Client: The target is a winged helix family transcriptional regulator from Enterobacterales.

Target sequence: MSYGGYMDNKLHGFLIGSDIQVDINNKRLIRVSSGNSDKILNFSAVVLKDIVMKLLIYILTNARDDVVSKEEILKNVWDDNNLSSSNQRLWQVVNELKEKLSLIGISPDFIVNQRGKGYKVNHSYITPLYYKESNYV

Starting minibinder: EEEEEEEEEMREIIRAARSVLVELLSELSSDNPPKDSNKAYTPKIDISKSPTEILESIKKFAKEIVNN

Predicted structure:
Amino acid sequence: MSYGGYMDNKLHGFLIGSDIQVDINNKRLIRVSSGNSDKILNFSAVVLKDIVMKLLIYILTNARDDVVSKEEILKNVWDDNNLSSSNQRLWQVVNELKEKLSLIGISPDFIVNQRGKGYKVNHSYITPLYYKESNYV
Amino acid sequence: EEEEEEEEEMREIIRAARSVLVELLSELSSDNPPKDSNKAYTPKIDISKSPTEILESIKKFAKEIVNN
């Protein structure tokens, strides 16, 4: 990162719908929701490996309106981060991401594999979260 | 109507609780990097209790999450 300090456009997470936060720095998905009673809150937290979080960030950033190809994902998530890549490795990490999403209560259908084209996010409200403590120059 | 005000208050409580949890996890994770797990932690917190008791419950859950 070549910016001096934190800027307003430094991404630190996403909000999926109204109750699930992607916490990039802590590599977790966090959900807080109403329980069966008005007096109970349900919490859920799931840890993601570095590579799984990088994949999620890329998909949430680039695949909301458009399909992102497997080649673009391999380049931006693996190659540009000096990691060895393969289609089999991508498939494994996508499946792990879907498992983690399911654990926090997001359907595996959230990430759609459009055969021959790549991946897309299936109809969600996704809000990027940026640092608010940025310095302007 | 009163039901809409209660729903808005609940949403604010949810947002505040999530924010507190995220901040606590950030503080605790600086010394305890997250470990990979296929297990979700799903604690429940009774918000009819005092604010101090609610905060202590959130702290307890944050520590459990980090120390797993």

Consultant: All structures and binding effects discussed here are predicted by computation, and none is measured in a laboratory.

Client: The first trial is Tyr41→Phe, in the binder's strand. What happens?

Consultant: Predicted affinity is essentially unchanged. Both residues make a backbone-to-backbone hydrogen bond with target Ala45, which needs no tyrosine hydroxyl. The starting design remains the reference, meaning the best design so far, on which each trial is built.

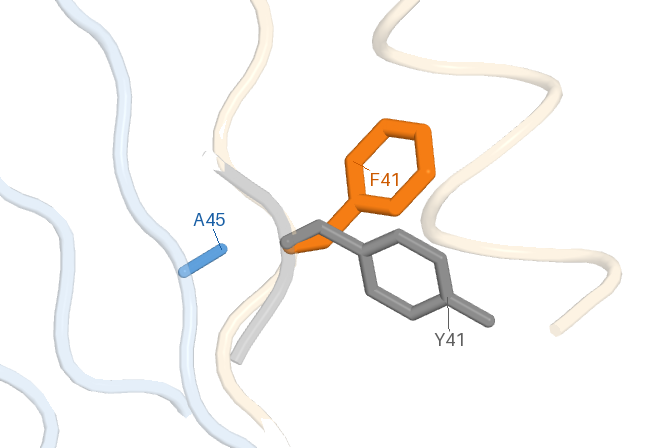
Tyr41→Phe beside target Ala45, with the old side chain gray, the new one orange and the target's residues blue. Each close-up shows one of several predicted models, with close polar atoms joined by dashes; the text goes by what most predictions agree on, which may be fewer bonds.

Client: What about Leu21→Met, in the binder's first helix?

Consultant: It ranks about the same, so leucine stays. Methionine rests against target Phe43 as leucine does, although binder Ala17 loses its contact with that ring. Either hydrophobic side chain seems to serve.

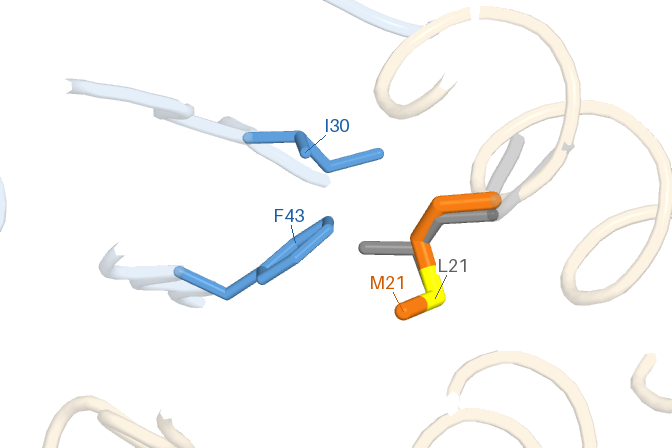
Leu21→Met with target Ile30 and Phe43.

Client: And Val66→Ala, in the second helix?

Consultant: The replacement is computed to be neutral and is not kept. Both side chains only graze target Arg28. Elsewhere, binder Ser26 gains a hydrogen bond to target Asn26, binder Ile65 trades packing against Arg28 for a backbone hydrogen bond, and binder Leu25 leaves target Ile30.

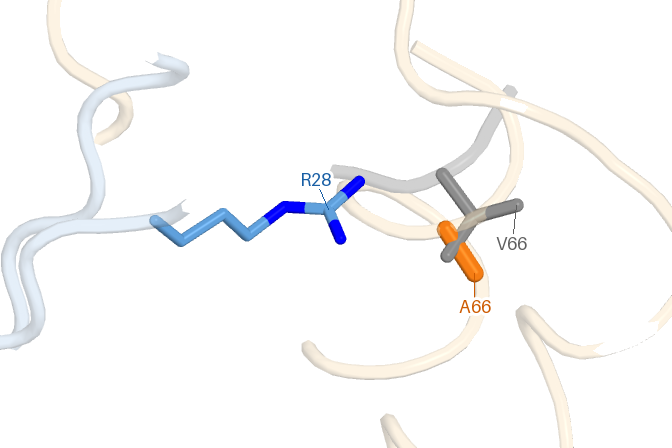
Val66→Ala near target Arg28.

Client: How does Leu21→Asn fare?

Consultant: It ranks far worse and is dropped. Leucine lies against target Phe43, whereas the variant cannot be placed reliably on the target, so its contacts are unknown. Since methionine is tolerated, the likely problem is a polar amide in a spot suited to hydrophobic side chains.

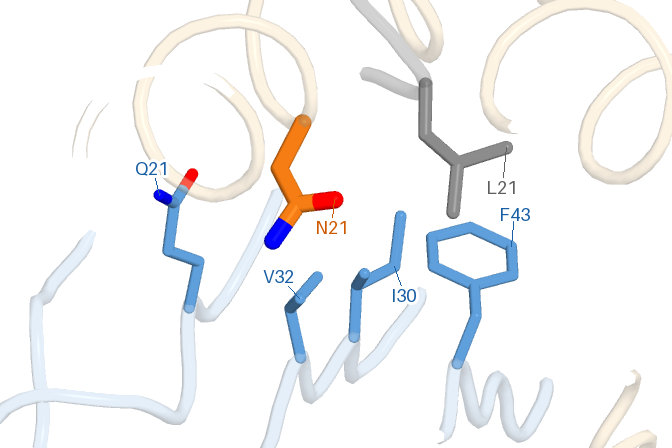
Leu21→Asn with target Gln21, Ile30, Val32 and Phe43.

Client: What does Thr42→Ser do in the strand?

Consultant: Predicted affinity holds steady, and the reference stands. Threonine packs against target Ser44, while serine hydrogen-bonds to it, and binder Phe61 also comes into contact with Ser44. The threonine methyl group appears dispensable.

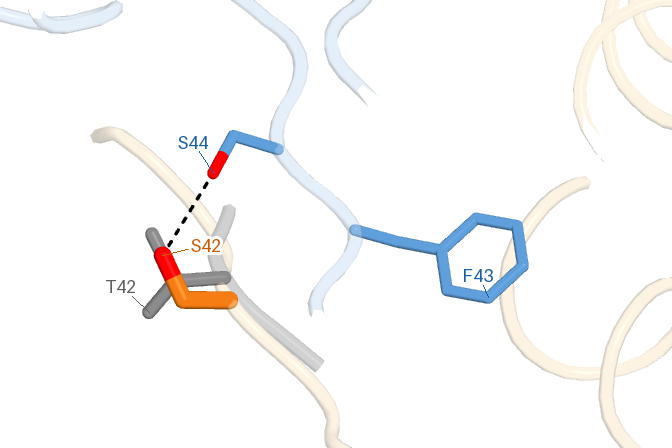
Thr42→Ser beside target Phe43 and Ser44.

Client: And Tyr41→Ala?

Consultant: It is level with the reference by the score, so tyrosine stays. The backbone hydrogen bond to target Ala45 is no longer seen, and alanine only brushes target Phe43, Ser44 and Ala45. With phenylalanine also neutral, this position seems not to depend on its ring.

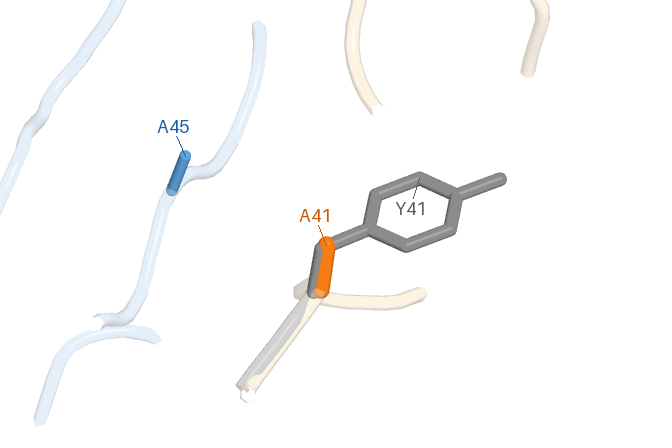
Tyr41→Ala next to target Ala45.

Client: What comes of Ala40→Leu, in the loop before the strand?

Consultant: Predicted affinity rises, and this becomes the reference. Alanine scarcely reaches target Ala45, Val46 and Leu103, while leucine packs against Leu103, on a target helix. The longer hydrophobic side chain probably covers that nonpolar patch better, even though binder Thr42 loses its packing with target Ser44.

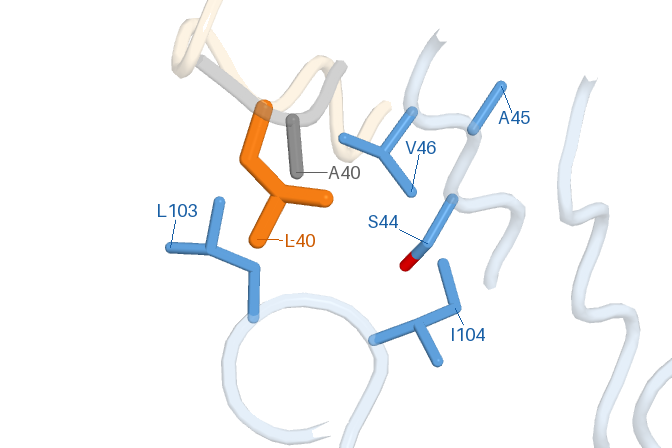
Ala40→Leu with target Ser44, Ala45, Val46, Leu103 and Ile104.

Client: How about Asn38→Phe, in the same loop?

Consultant: That is computed to be unfavorable, so asparagine stays. Asparagine hydrogen-bonds to target Lys100 and sits against target Leu103. Phenylalanine only skims them, and new contacts from binder Leu21 and Val22 to target Ile30 do not compensate. The ring has no polar group for that bond and may be too bulky to settle there.

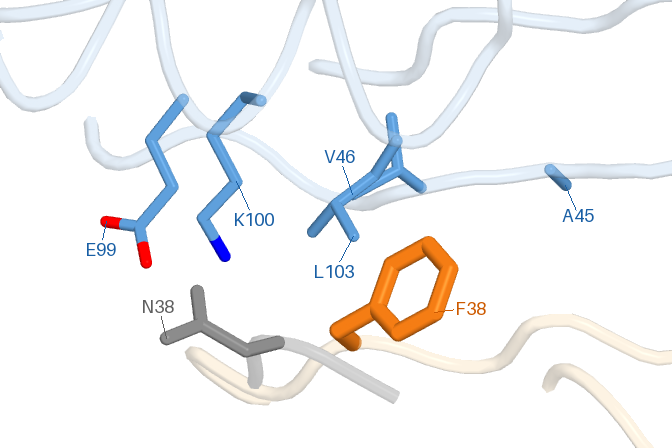
Asn38→Phe with target Ala45, Val46, Glu99, Lys100 and Leu103.

Client: What happens with Pro43→Thr, in the strand?

Consultant: It ranks far better and becomes the reference. Both residues pair with target Phe43 through the backbone and pack against it, so the contact changes lie elsewhere. Binder Thr42 gains a hydrogen bond to the Phe43 backbone, binder Leu40 reaches target Val46, and binder Ser26 bonds to target Asn26, while binder Leu21 leaves Phe43. Threonine favors extended strands and has the backbone NH that proline lacks, so it plausibly lets the strand lie better along the target's.

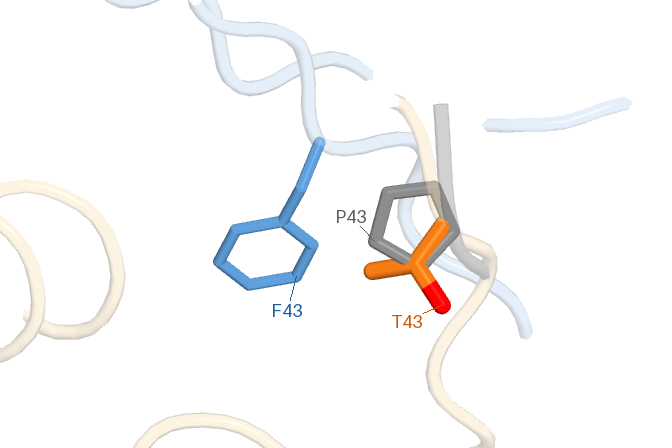
Pro43→Thr beside target Phe43.

Client: And Asp36→Glu, back in the loop?

Consultant: Predicted affinity hardly moves, and aspartate is retained. Either acid contacts target Lys49 and forms a salt bridge with it. Glutamate avoids aspartate's closeness to the negatively charged target Glu96, with no evident benefit.

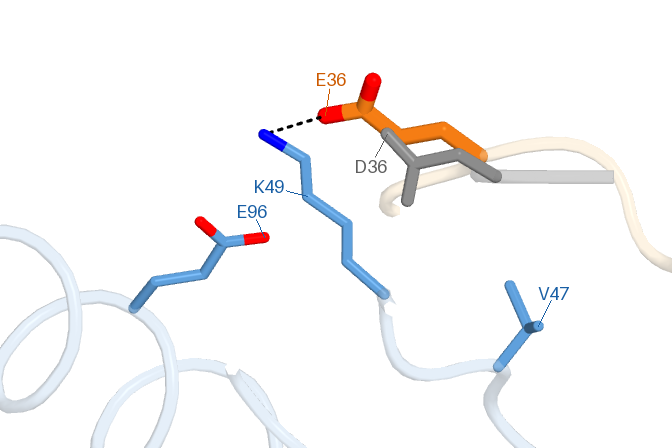
Asp36→Glu with target Val47, Lys49 and Glu96.

Client: What does Ile65→Val do in the second helix?

Consultant: It ties with the reference and is not adopted. The smaller branched side chain still meets target Arg28 and Ala45, which may explain the tolerance. Binder Leu40 loses its contact with target Val46 at no apparent cost.

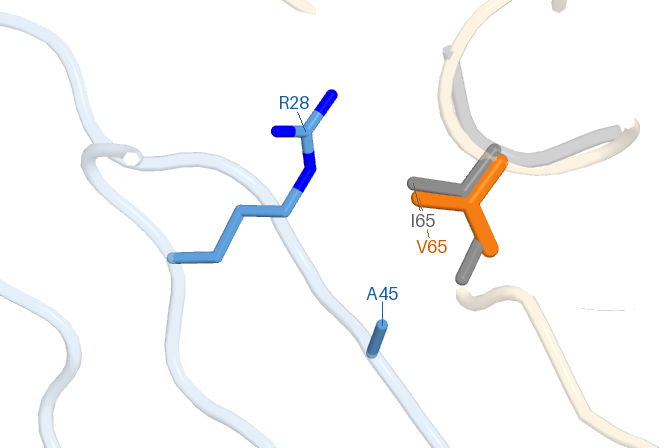
Ile65→Val near target Arg28 and Ala45.

Client: How does the combination Val22→Asn/Asp36→Glu/Ile47→Leu fare?

Consultant: It is inferior by the score and is discarded. In the first helix, Asn22 hydrogen-bonds to target Gln21, which valine hardly reaches. Glu36 still touches target Lys49 but lacks the salt bridge. Just past the strand, Leu47 keeps isoleucine's backbone bond to target Lys39 and its packing with target Lys39 and Leu41.

Elsewhere, binder Arg18 and Thr42 lose their bonds to the backbones of target Ser18 and Phe43, respectively, and binder Ser48 leaves Lys39, though binder Leu21 regains Phe43. Those losses may matter, but no single replacement can be blamed, and Asp36→Glu alone is neutral.

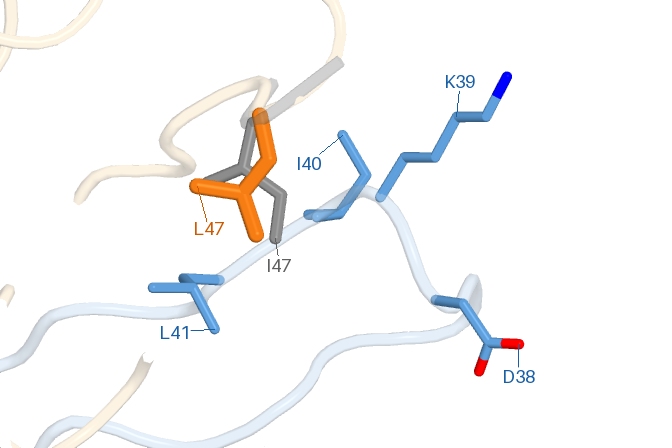
Ile47→Leu with target Asp38, Lys39, Ile40 and Leu41.

Client: What about Ile47→Val?

Consultant: It ranks alongside the reference, which stays. Valine preserves the backbone bond to target Lys39 and the packing with target Lys39 and Leu41, while binder Val22 picks up target Ile30. A slightly smaller hydrophobic residue seems sufficient here.

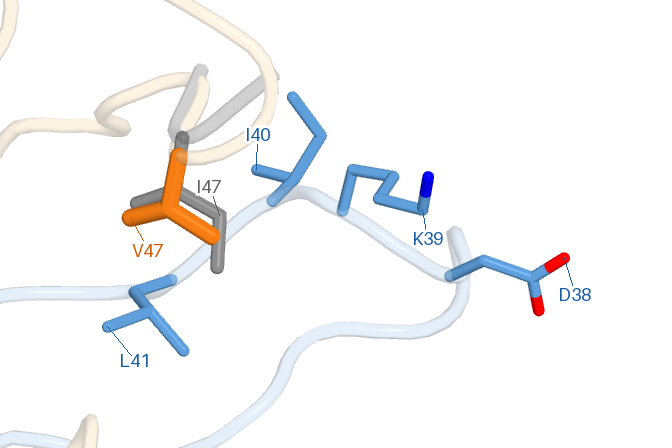
Ile47→Val with target Asp38, Lys39, Ile40 and Leu41.

Client: And Thr42→Val?

Consultant: The computed effect is negligible, so threonine stays. Valine has a similar shape but no hydroxyl; it loses the hydrogen bond to the backbone of target Phe43 and makes only glancing contact with target Phe43 and Ser44. Together with the serine result, this suggests the side chain contributes little.

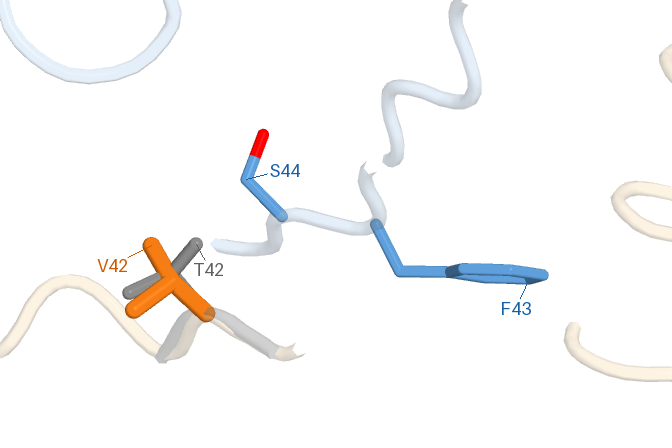
Thr42→Val beside target Phe43 and Ser44.

Client: What comes of Phe61→Asp, in the second helix?

Consultant: Predicted affinity falls steeply, and phenylalanine is kept. Its ring packs against target Phe43, while the aspartate variant has no trustworthy modelled arrangement. Burying a charge in place of an aromatic ring is probably costly, and it might also disturb the binder's own fold.

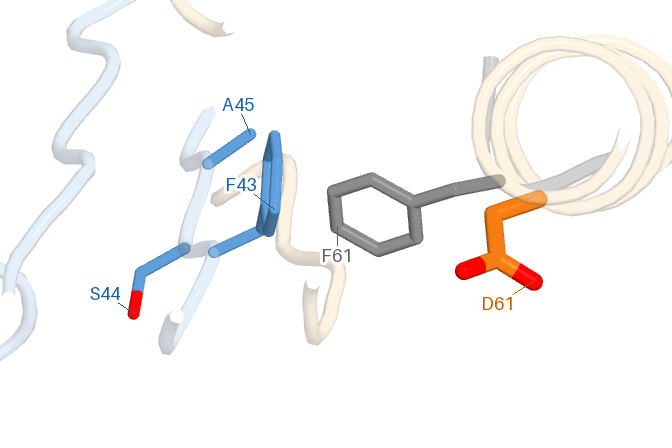
Phe61→Asp, with the variant laid onto the earlier design's pose, near target Phe43, Ser44 and Ala45.

Client: How does Glu5→Ile/Ser37→Trp/Tyr41→Phe fare?

Consultant: It is superior by the score, and all three replacements enter the reference. In the loop, Trp37 keeps serine's backbone hydrogen bond to target Lys100 and adds packing against target Val47, Leu48 and Lys49. Binder Asp36 loses its packing and salt bridge with Lys49, along with its proximity to target Glu96.

Position 5, in the first helix, has no consistent target contact either way, and Phe41 keeps the backbone bond to target Ala45. The broad tryptophan ring is a plausible source of the gain, but this trial does not separate it from the other two replacements.

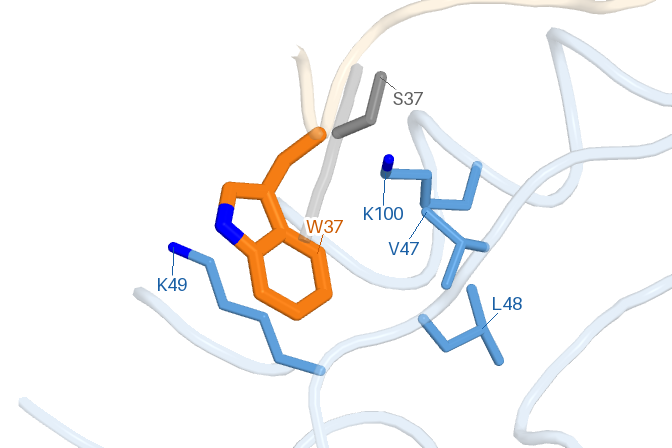
Ser37→Trp with target Val47, Leu48, Lys49 and Lys100.

Client: What does Thr43→Pro do in this background?

Consultant: It is computed to be strongly unfavorable, so threonine stays. Proline retains the backbone bond and packing with target Phe43, and binder Leu21 regains contact with that ring, so the contacts do not explain the drop. It does mirror the earlier gain from threonine, supporting the inference that proline suits this strand poorly.

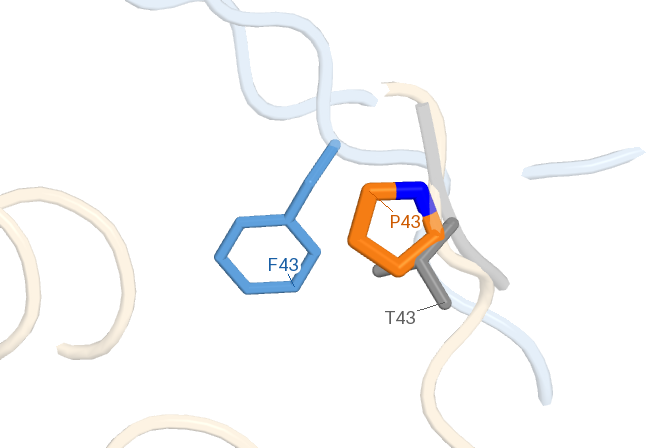
Thr43→Pro beside target Phe43.

Client: And Leu25→Phe/Pro34→Glu/Asp46→Leu?

Consultant: It ranks worse and is not kept. In the first helix, Phe25 exchanges leucine's contact with target Ile30 for target Arg28, Phe43, Ala45 and Val47. In the loop, Glu34 loses proline's packing against Val47, and in the strand, Leu46 meets target Lys39 instead of target Ile40.

The binder also shifts on the target. Its Ile14 leaves target Val32 and Ser33, and its Ala17 leaves Phe43. Meanwhile its Leu21 reaches Phe43, and its Arg18 gains packing with target Leu41 and a bond to the Val32 backbone. The new contacts may come at the expense of the existing fit, though each replacement's share is unknown.

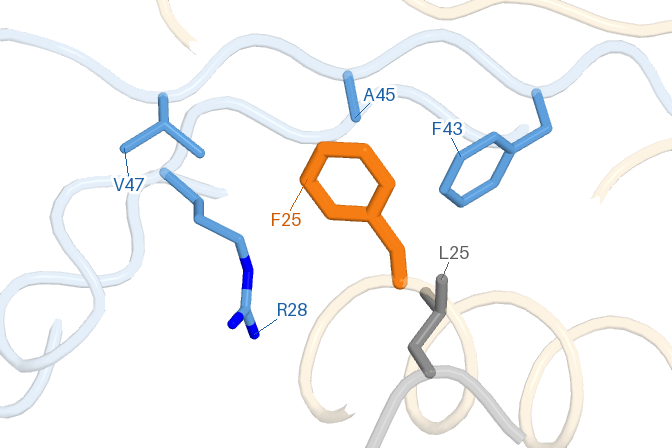
Leu25→Phe, with the old binder laid onto the new pose, near target Arg28, Phe43, Ala45 and Val47.

Client: Which design is best overall?

Consultant: The one carrying Glu5→Ile/Ser37→Trp/Ala40→Leu/Tyr41→Phe/Pro43→Thr. It ranks far better than the start, and its interface is predicted with confidence.

Final sequence: EEEEIEEEEMREIIRAARSVLVELLSELSSDNPPKDWNKLFTTKIDISKSPTEILESIKKFAKEIVNN

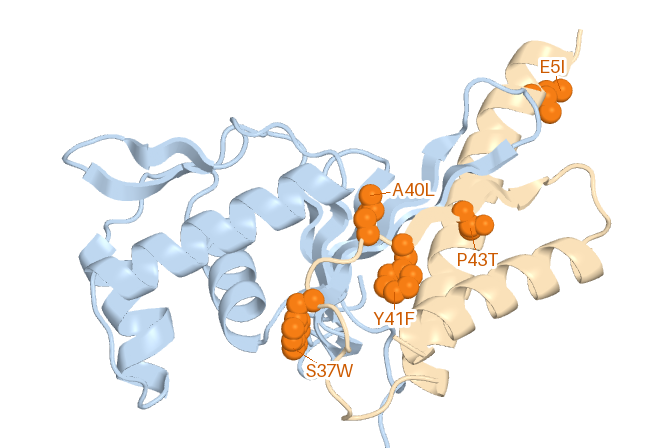
The whole final complex, with the target pale blue, the binder pale orange and the side chains that differ from the start as orange spheres.

Client: So what does this target want from a binder?

Consultant: The predictions favor an extended segment that pairs with the target's backbone, joining binder positions 41, 43, 45 and 47 to target Ala45, Phe43, Leu41 and Lys39. Threonine is strongly preferred to proline at binder position 43. Positions 41 and 42 tolerate the side chains tried, and 47 and 65 accept valine as readily as isoleucine.

They also favor a largely nonpolar surround for target Phe43, supplied by binder Ala17, Thr43, Ile45, Ile58 and Phe61, with leucine or methionine nearby at binder position 21. In the first helix, Ile14 and Leu25 add packing, and Arg18 and Ser26 add hydrogen bonds, though none of these four is tested alone.

In the binder's loop, the preferred residues are leucine at 40, near target Val46 and Leu103, and asparagine rather than phenylalanine at 38. Tryptophan at 37, against target Val47 to Lys49, is favored as part of a combination. The predictions argue most strongly against proline at binder position 43, a polar amide at 21 and a negative charge at 61.